Reading a minibinder interface on glyoxalase

The lone tryptophan in this glyoxalase sequence sits in a helix, at a site otherwise built largely from strands and loops. A 73-residue minibinder faces that site with its second and third helices. All structures and outcomes here are computed predictions, and none was measured.

Target: MAIKLENVGIAVRDLEAAISFFTDLGLIVVGRDTVSGEWTDTAVGLDGNHSKIAMLHTPDGHGRLELFEYIHPEAIESNATRPNEIGMHRVAFSVDDLDAALEIAARHGCLPLRGVATYEDIYKLTYIRGPSGIIVMLAEELKKA

Starting binder, the initial running best: GIEEKFRAMVEESRRALARDGQGMSRRELAIEFYRRMNLFRDKHGLSLHQAYHLYRKLERRVYAFIAEILAAR

Predicted starting complex, target first:
């Protein structure tokens, strides 16, 4: 048996707003669709499952997100927004210019949870509050130490 | 079958973008390949779920073509 990471799935409040955020950071939309039917109810464990979806990739094809906006059942807002909440996960991206990425994110109203850290001249990094309240980590590898 | 048609469409897109994609970045070229794949998918009445495995099979080829286009400049 072999395993590979395919994507990270994220429920969002507003699909087009989330797409705009990630594409402005450099991801590309691979495809959009609306999904329903008994097969999807079985796969995800919901009755009458009906969602708008988008597949987003990093330009190198290595990073993959599947974004979901639920039409039915109604999306449930969550207060699991802090990094130490059990079951919370975040997506992390390397960027070549963290300041530029943060400027882009700020235009979407997505700001660092606190501030930007520098780790031992190796990385400059931060957690930001992304669209729909998700956590996005952005990191820049600093020039060779 | 449909996989061969997708391959042929991607090959046509490579030739078209080699001529017309000058000045496009790696990202812009990738966007254009996927735009064309989505139009072809729609033309054949396929959902994203029905076609995505083909997008994945063709992904390496798409990015290889992009690298060729960029290198030829």

Each mutant is made from the running best, and its swaps carry forward only if it outranks that design.

1. Binder Ala30 (helix 2) grazes target Ile28. In helix 3, Leu48 lies along target Gly31 to Asp33, and Tyr52 meets target Val30, Met55 and His57. True or false: A30G+L48S+Y52M would cost some predicted binding? True, a great deal. No reliable pose emerges, perhaps because several packing groups change at once.

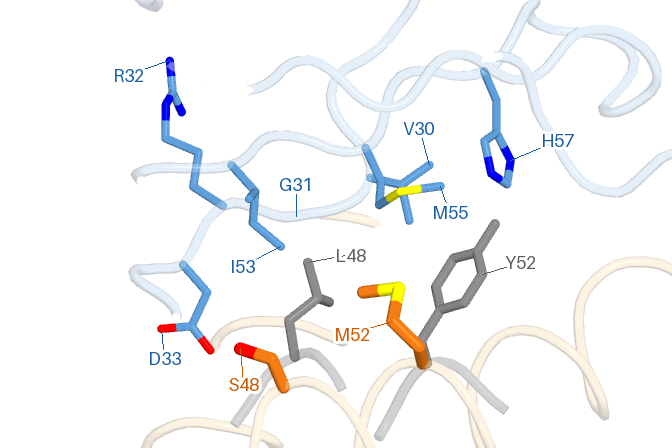
L48S+Y52M laid onto the running best's pose, with old side chains gray, new ones orange and target residues, including Val30, Asp33 and His57, blue. Throughout, dashed lines are the polar contacts of just the one model drawn; the text goes by what most predictions agree on, which may be fewer bonds.

2. In binder helix 2, Ile31 rests on target Ile28 and Asn38 hydrogen-bonds to the target Val30 backbone, while helix 3's Tyr52 bonds to target His57. Is I31L+N38E+Y52G a predicted gain in affinity? No, modelled affinity drops. Leu31 keeps its contact, but Glu38 loses the bond and Gly52 makes no lasting contact. Binder Arg56 also loses its salt bridge to target Glu6. Any of these losses could contribute.

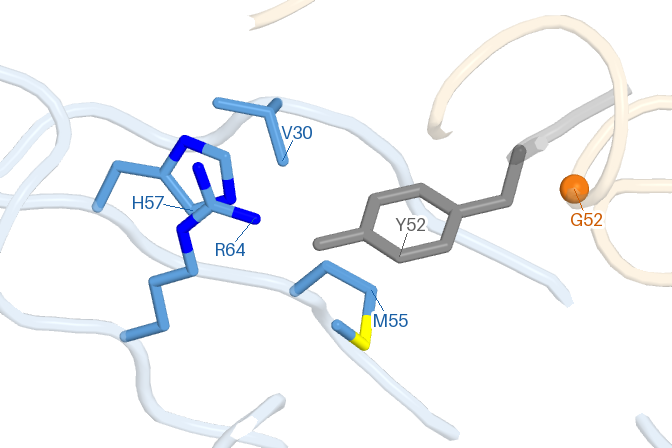
Y52G beside target Val30, Met55, His57 and Arg64.

3. Binder Arg27 (helix 2) hydrogen-bonds to the backbone of target Thr23, Gly26 and Leu27. Binder Ala30 skims target Ile28, and Tyr63 (helix 3) bonds to the target Pro59 backbone. Claim: R27M+A30E+Y63N is a better predicted binder than the running best. Agree or disagree? Disagree; it ranks worse. Glu30 leans on target Ile28, Asn63 disengages, and Met27 keeps only packing. A likely cost is that methionine's side chain cannot donate hydrogen bonds.

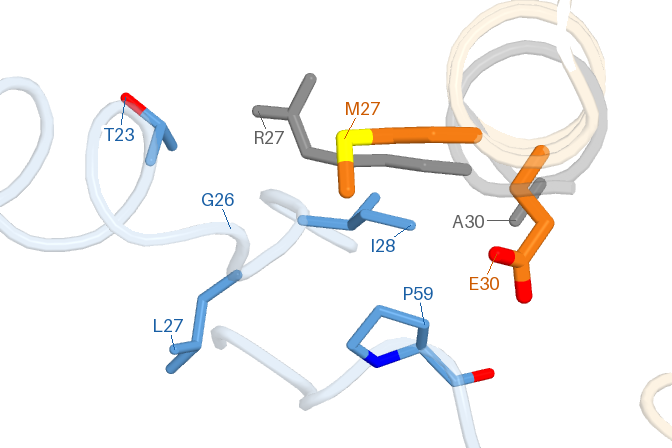
R27M+A30E among target Thr23, Gly26, Leu27, Ile28 and Pro59.

4. Binder Tyr34 (helix 2) covers target Ile28 and Val30, and the binder's loop residue Ser47 brushes target Asp33. Which tag fits Y34L+S47N: better, worse or tie? Worse, by prediction. Both new residues keep those partners, but binder Tyr55 leaves target Val30. A flat ring may cover this nonpolar patch better than leucine does.

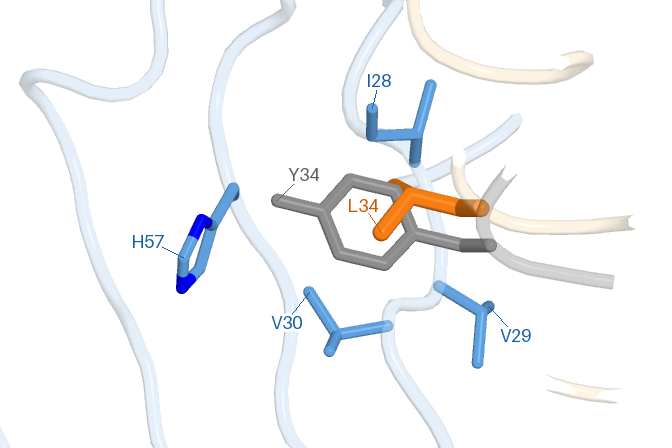
Y34L with target Ile28, Val29, Val30 and His57.

5. Binder Tyr34 and Leu48 pack along the target's Ile28 to Asp33 stretch, while Glu59 (helix 3) just reaches target His57, Gly61 and Arg64. True or false: with Y34A+L48Q+E59R, predicted binding falls short of the running best? True, by a wide margin. The binder cannot be placed with confidence, plausibly because it loses nonpolar packing on both helices.

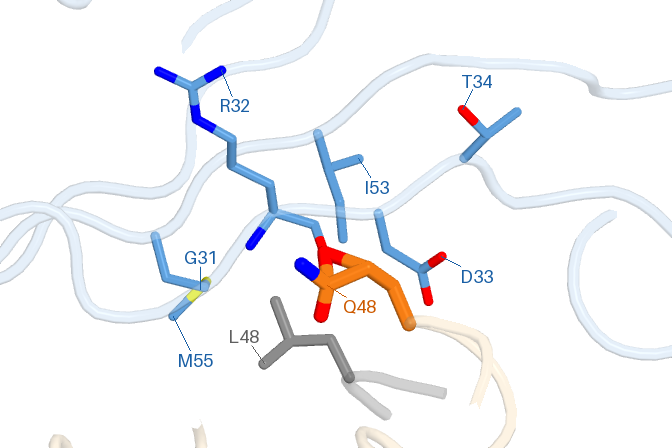
L48Q near target Gly31, Arg32, Asp33 and Ile53.

6. Binder Ile31 touches target Ile28. In helix 3, His49 meets target Val35 and Trp39, and Arg56 pairs with target Glu6 close to the like-charged target Arg64. Does I31L+H49W+R56Y do anything to predicted binding? Yes, it weakens it. Leu31 stays on target Ile28 and Trp49 on target Trp39, but Tyr56 merely rests against target Glu6. The missing salt bridge may matter, as may binder Tyr52's lost packing and hydrogen bond.

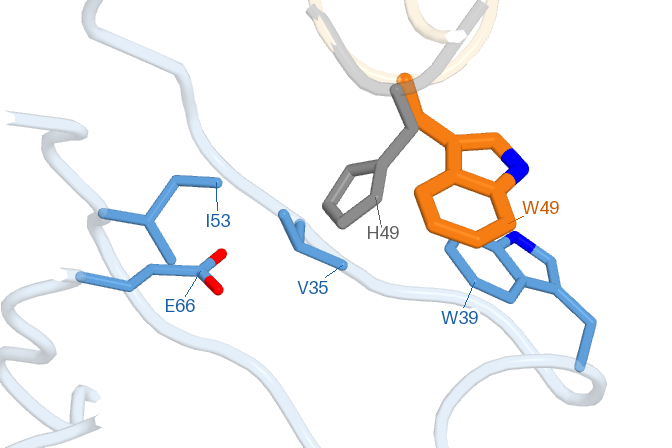
H49W beside target Val35, Trp39, Ile53 and Glu66.

7. Binder Asn38 bonds to the target Val30 backbone, and Glu59 lightly contacts target His57. True or false: N38Y+E59H would cost some predicted binding? True, modelled binding declines. His59 settles against target His57, binder Tyr52 loses its hold there, and Tyr38 finds no stable partner. The new packing probably fails to repay the lost contacts.

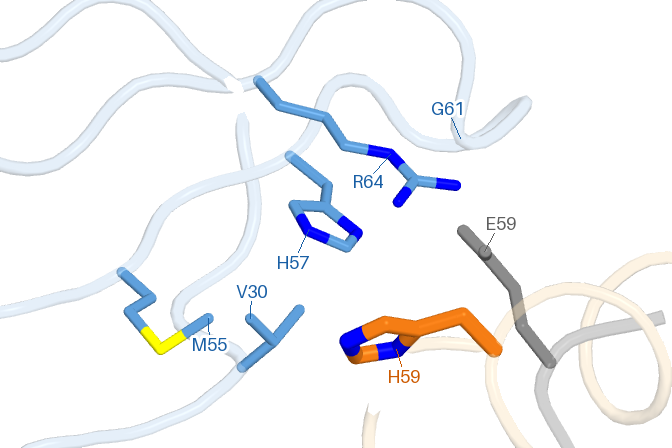
E59H near target His57, Gly61 and Arg64.

8. Binder Arg27 bonds to the target backbone around Gly26, while Tyr34 and Tyr55 (helix 3) share target Val30. Is R27K+Y34R+Y55A a predicted gain in affinity? No, computed affinity falls steeply. There is no dependable pose to inspect, but removing two rings and putting a charge by a nonpolar patch are plausible causes.

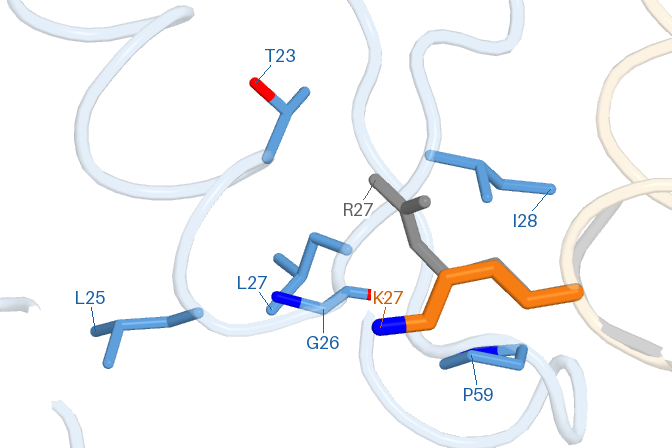
R27K laid onto the running best's pose, near target Thr23, Gly26 and Leu27.

9. Binder Asn38 and Tyr55 both engage target Val30, and Ser47 grazes target Asp33. Claim: N38Y+S47Y+Y55W is predicted to bind better than the running best. Agree or disagree? Disagree; it ranks far worse. Its placement is uncertain, so crowding by three larger side chains is only a guess.

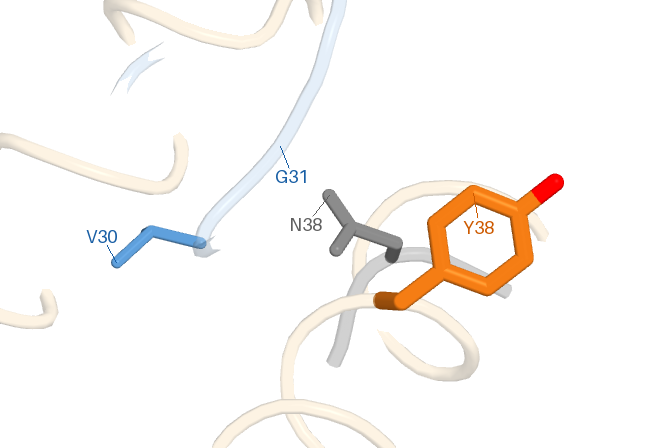
N38Y beside target Val30 and Gly31.

10. Binder Ala30 skims target Ile28, Asn38 bonds to target Val30, and Leu48 lies against target Gly31 to Asp33. How would you tag A30K+N38F+L48T: better, worse or tie? Far worse, in the prediction. No trustworthy pose results. Phenylalanine cannot replace asparagine's hydrogen bond, and threonine offers less nonpolar surface than leucine, so either may contribute.

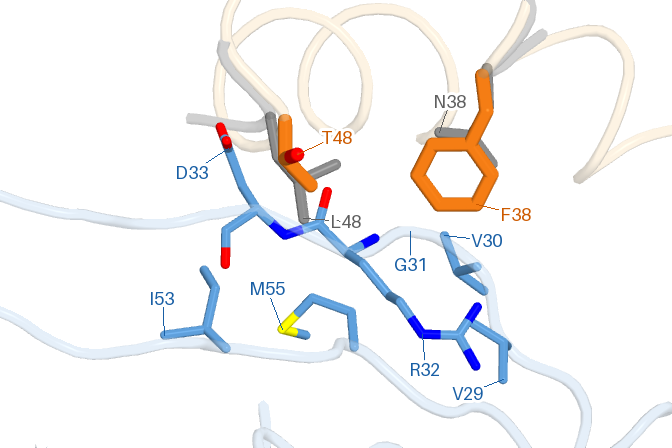
L48T+N38F laid onto the running best's pose, along target Val29 to Asp33.

11. Binder Arg41 (helix 2) bonds to the target Arg32 backbone, His49 touches target Val35 and Trp39, and Tyr63 holds target Pro59. True or false: with R41Q+H49K+Y63I, the binder is no longer expected to bind as well as the running best? True; predicted binding is much poorer. The pose is unresolved, though glutamine may be too short to make arginine's bond.

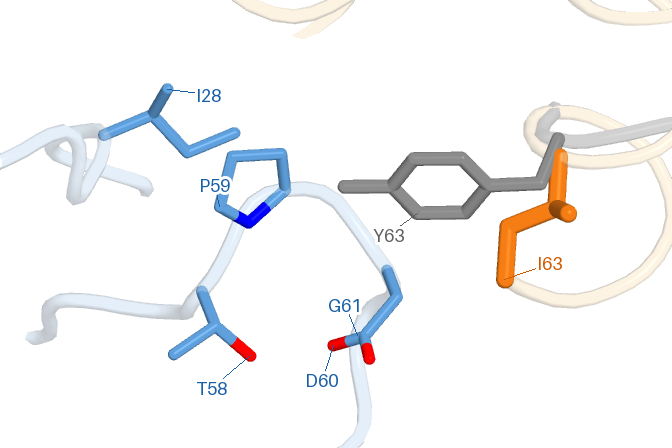
Y63I laid onto the running best's pose, near target Pro59, Asp60 and Gly61.

12. Binder Ile31 rests on target Ile28, Glu59 brushes target Arg64, and Tyr63 sits against target Pro59. Does I31L+E59K+Y63E change predicted binding at all? Yes, it weakens it greatly. No convincing complex forms in the model. Repulsion is one possibility, with Lys59 near target Arg64 and Glu63 near target Asp60.

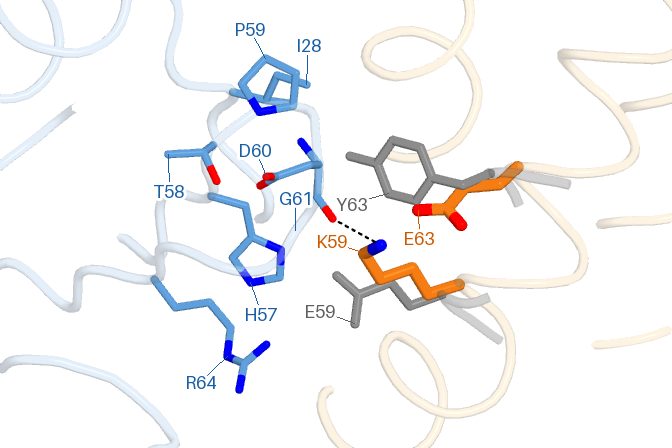
Y63E+E59K with target His57, Pro59, Asp60 and Arg64.

13. Binder Tyr34 spans target Ile28 and Val30, while Tyr63 both packs against and bonds to target Pro59. True or false: Y34R+Y63Q would cost some predicted binding? True, and the loss is large. Arg34 retains only target Val30, and Gln63 keeps the bond without the packing. A charged, flexible chain probably suits the nonpolar pair poorly.

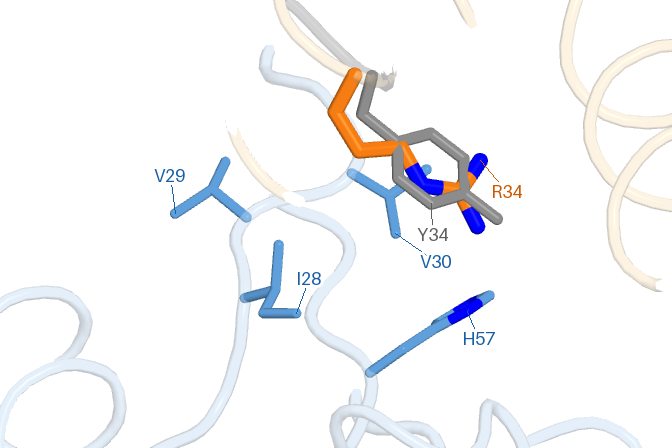
Y34R with target Ile28, Val29, Val30 and His57.

14. Binder Tyr52 lies against target Val30 and Met55 and bonds to target His57, while Tyr63 holds target Pro59. Is Y52L+Y63E a predicted gain in affinity? No, it lowers modelled affinity. Leu52 reaches only target Met55, and Glu63 hardly meets target Asp60. Leucine lacks tyrosine's reach and hydroxyl, which may explain part of the decline.

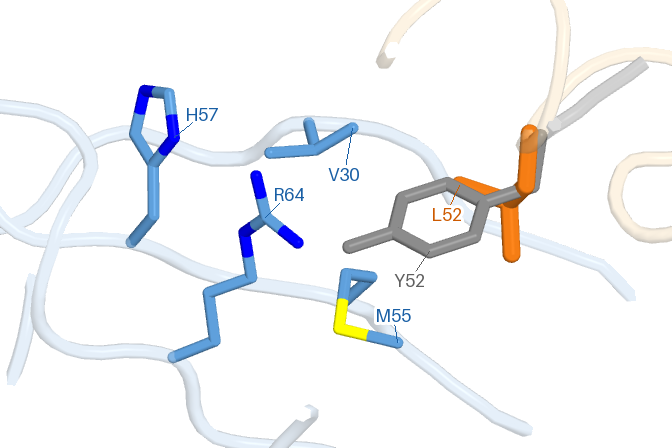
Y52L beside target Val30, Met55, His57 and Arg64.

15. Along binder helix 2, Ala30 grazes target Ile28, Tyr34 covers target Ile28 and Val30, and Arg41 bonds to target Arg32. Claim: A30F+Y34V+R41Q is a better predicted binder than the running best. Agree or disagree? Disagree; it fares far worse. Phe30 now covers both nonpolar residues, but Val34 keeps only target Val30, Gln41 disengages, and binder Tyr63 leaves target Pro59. A ring one turn away apparently cannot offset these losses.

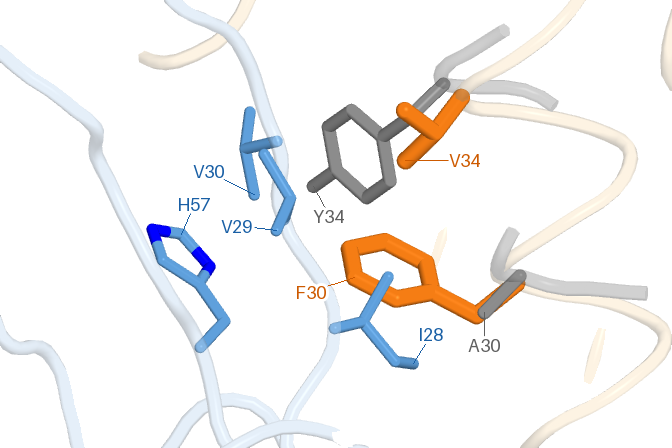
Y34V+A30F with target Ile28, Val29, Val30 and His57.

16. Binder Tyr34 lies over target Ile28 and Val30, and Tyr63 bonds to the target Pro59 backbone. Which tag fits Y34F+Y63N: better, worse or tie? Far better, by prediction, and both swaps enter the running best. Phe34 keeps both partners, while Asn63 has no lasting contact. Binder Arg26 gains target Pro59, and His49 trades target Trp39 for a hydrogen bond to target Glu66. A ring without a hydroxyl may suit the nonpolar patch better, though neither swap is tested alone.

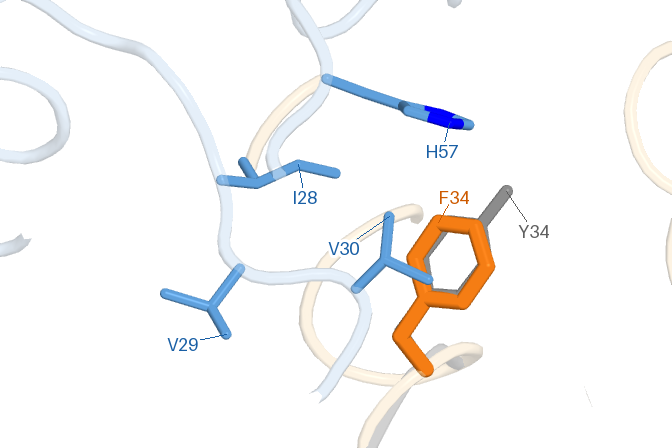
Y34F with target Ile28, Val29, Val30 and His57.

17. Binder Ile31 touches target Ile28, and Arg41 now forms a salt bridge with target Asp33 alongside its backbone bond. True or false: with I31W+R41Q, predicted binding falls below the running best? True, far below. Trp31 adds target Thr23, but Gln41 makes neither of arginine's interactions, and binder Phe34 loses target Ile28. Both the lost polar contacts and tryptophan's bulk could be responsible.

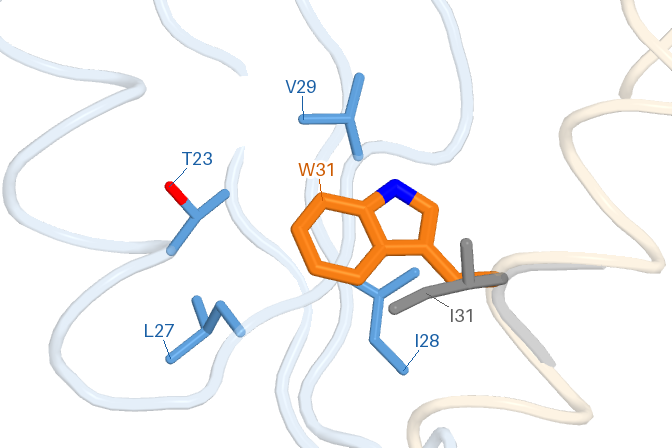
I31W near target Thr23, Leu27, Ile28 and Val29.

18. Binder Arg26 (helix 2) leans on target Pro59, and Arg41 engages target Arg32 and Asp33. Does R26Y+R41Y do anything to predicted binding? Yes, it weakens it sharply. Tyr26 preserves the packing and Tyr41 the backbone bond, but the salt bridge disappears. This suggests that charge matters at binder position 41, although R26Y may share the blame.

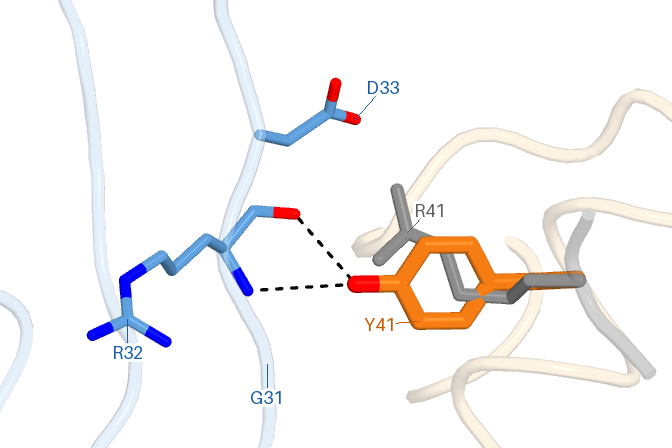
R41Y beside target Gly31, Arg32 and Asp33.

19. Binder Ser25, in a loop, and Asn63 have no stable target partners, while His49 bonds to target Glu66. True or false: S25D+H49R+N63Y would cost some predicted binding? False; modelled binding improves, and all three swaps are kept. Arg49 lies against target Trp39, the restored Tyr63 meets target Asp60 and Gly61, and Asp25 stays off the interface. Arginine's flat, charged tip often suits aromatic rings, but the gain cannot be assigned to one swap.

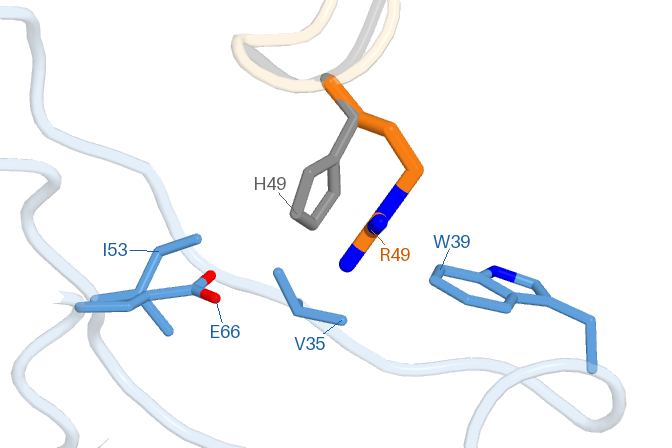
H49R beside target Val35, Trp39, Ile53 and Glu66.

The best design overall is mutant 19, which differs from the start by S25D+Y34F+H49R. It ranks far above the starting binder, and its interface is predicted with confidence.

Final binder: GIEEKFRAMVEESRRALARDGQGMDRRELAIEFFRRMNLFRDKHGLSLRQAYHLYRKLERRVYAFIAEILAAR

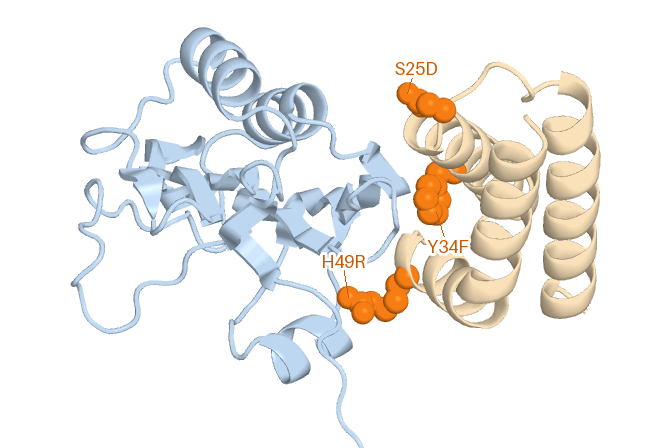
The whole final complex, with the target pale blue, the binder pale orange and the side chains of S25D+Y34F+H49R as orange spheres.

What does this target want from a binder? Every mutant combines swaps, so each preference is an inference. On binder helix 2, the predictions favor nonpolar cover for target Ile28 and Val30, supplied by Ile31 and a phenylalanine ring at position 34. Around that patch they favor polar side chains that bond to the target backbone: binder Arg27, Asn38 and Arg41, the last also pairing with target Asp33.

On binder helix 3, they favor Leu48 against target Gly31 to Asp33, Tyr52 reaching target Val30, Met55 and His57, and complementary charges, with Arg56 facing target Glu6 and Glu59 facing target Arg64. Binder Arg49 and Tyr63 belong to the best combination, though the evidence for each is less clear.

The predictions disfavor designs that remove the ring at binder position 34 or 52, neutralize position 41, put a bulky aromatic at 38 or make 48 polar. Extra packing elsewhere does not rescue the mutants that give up these features.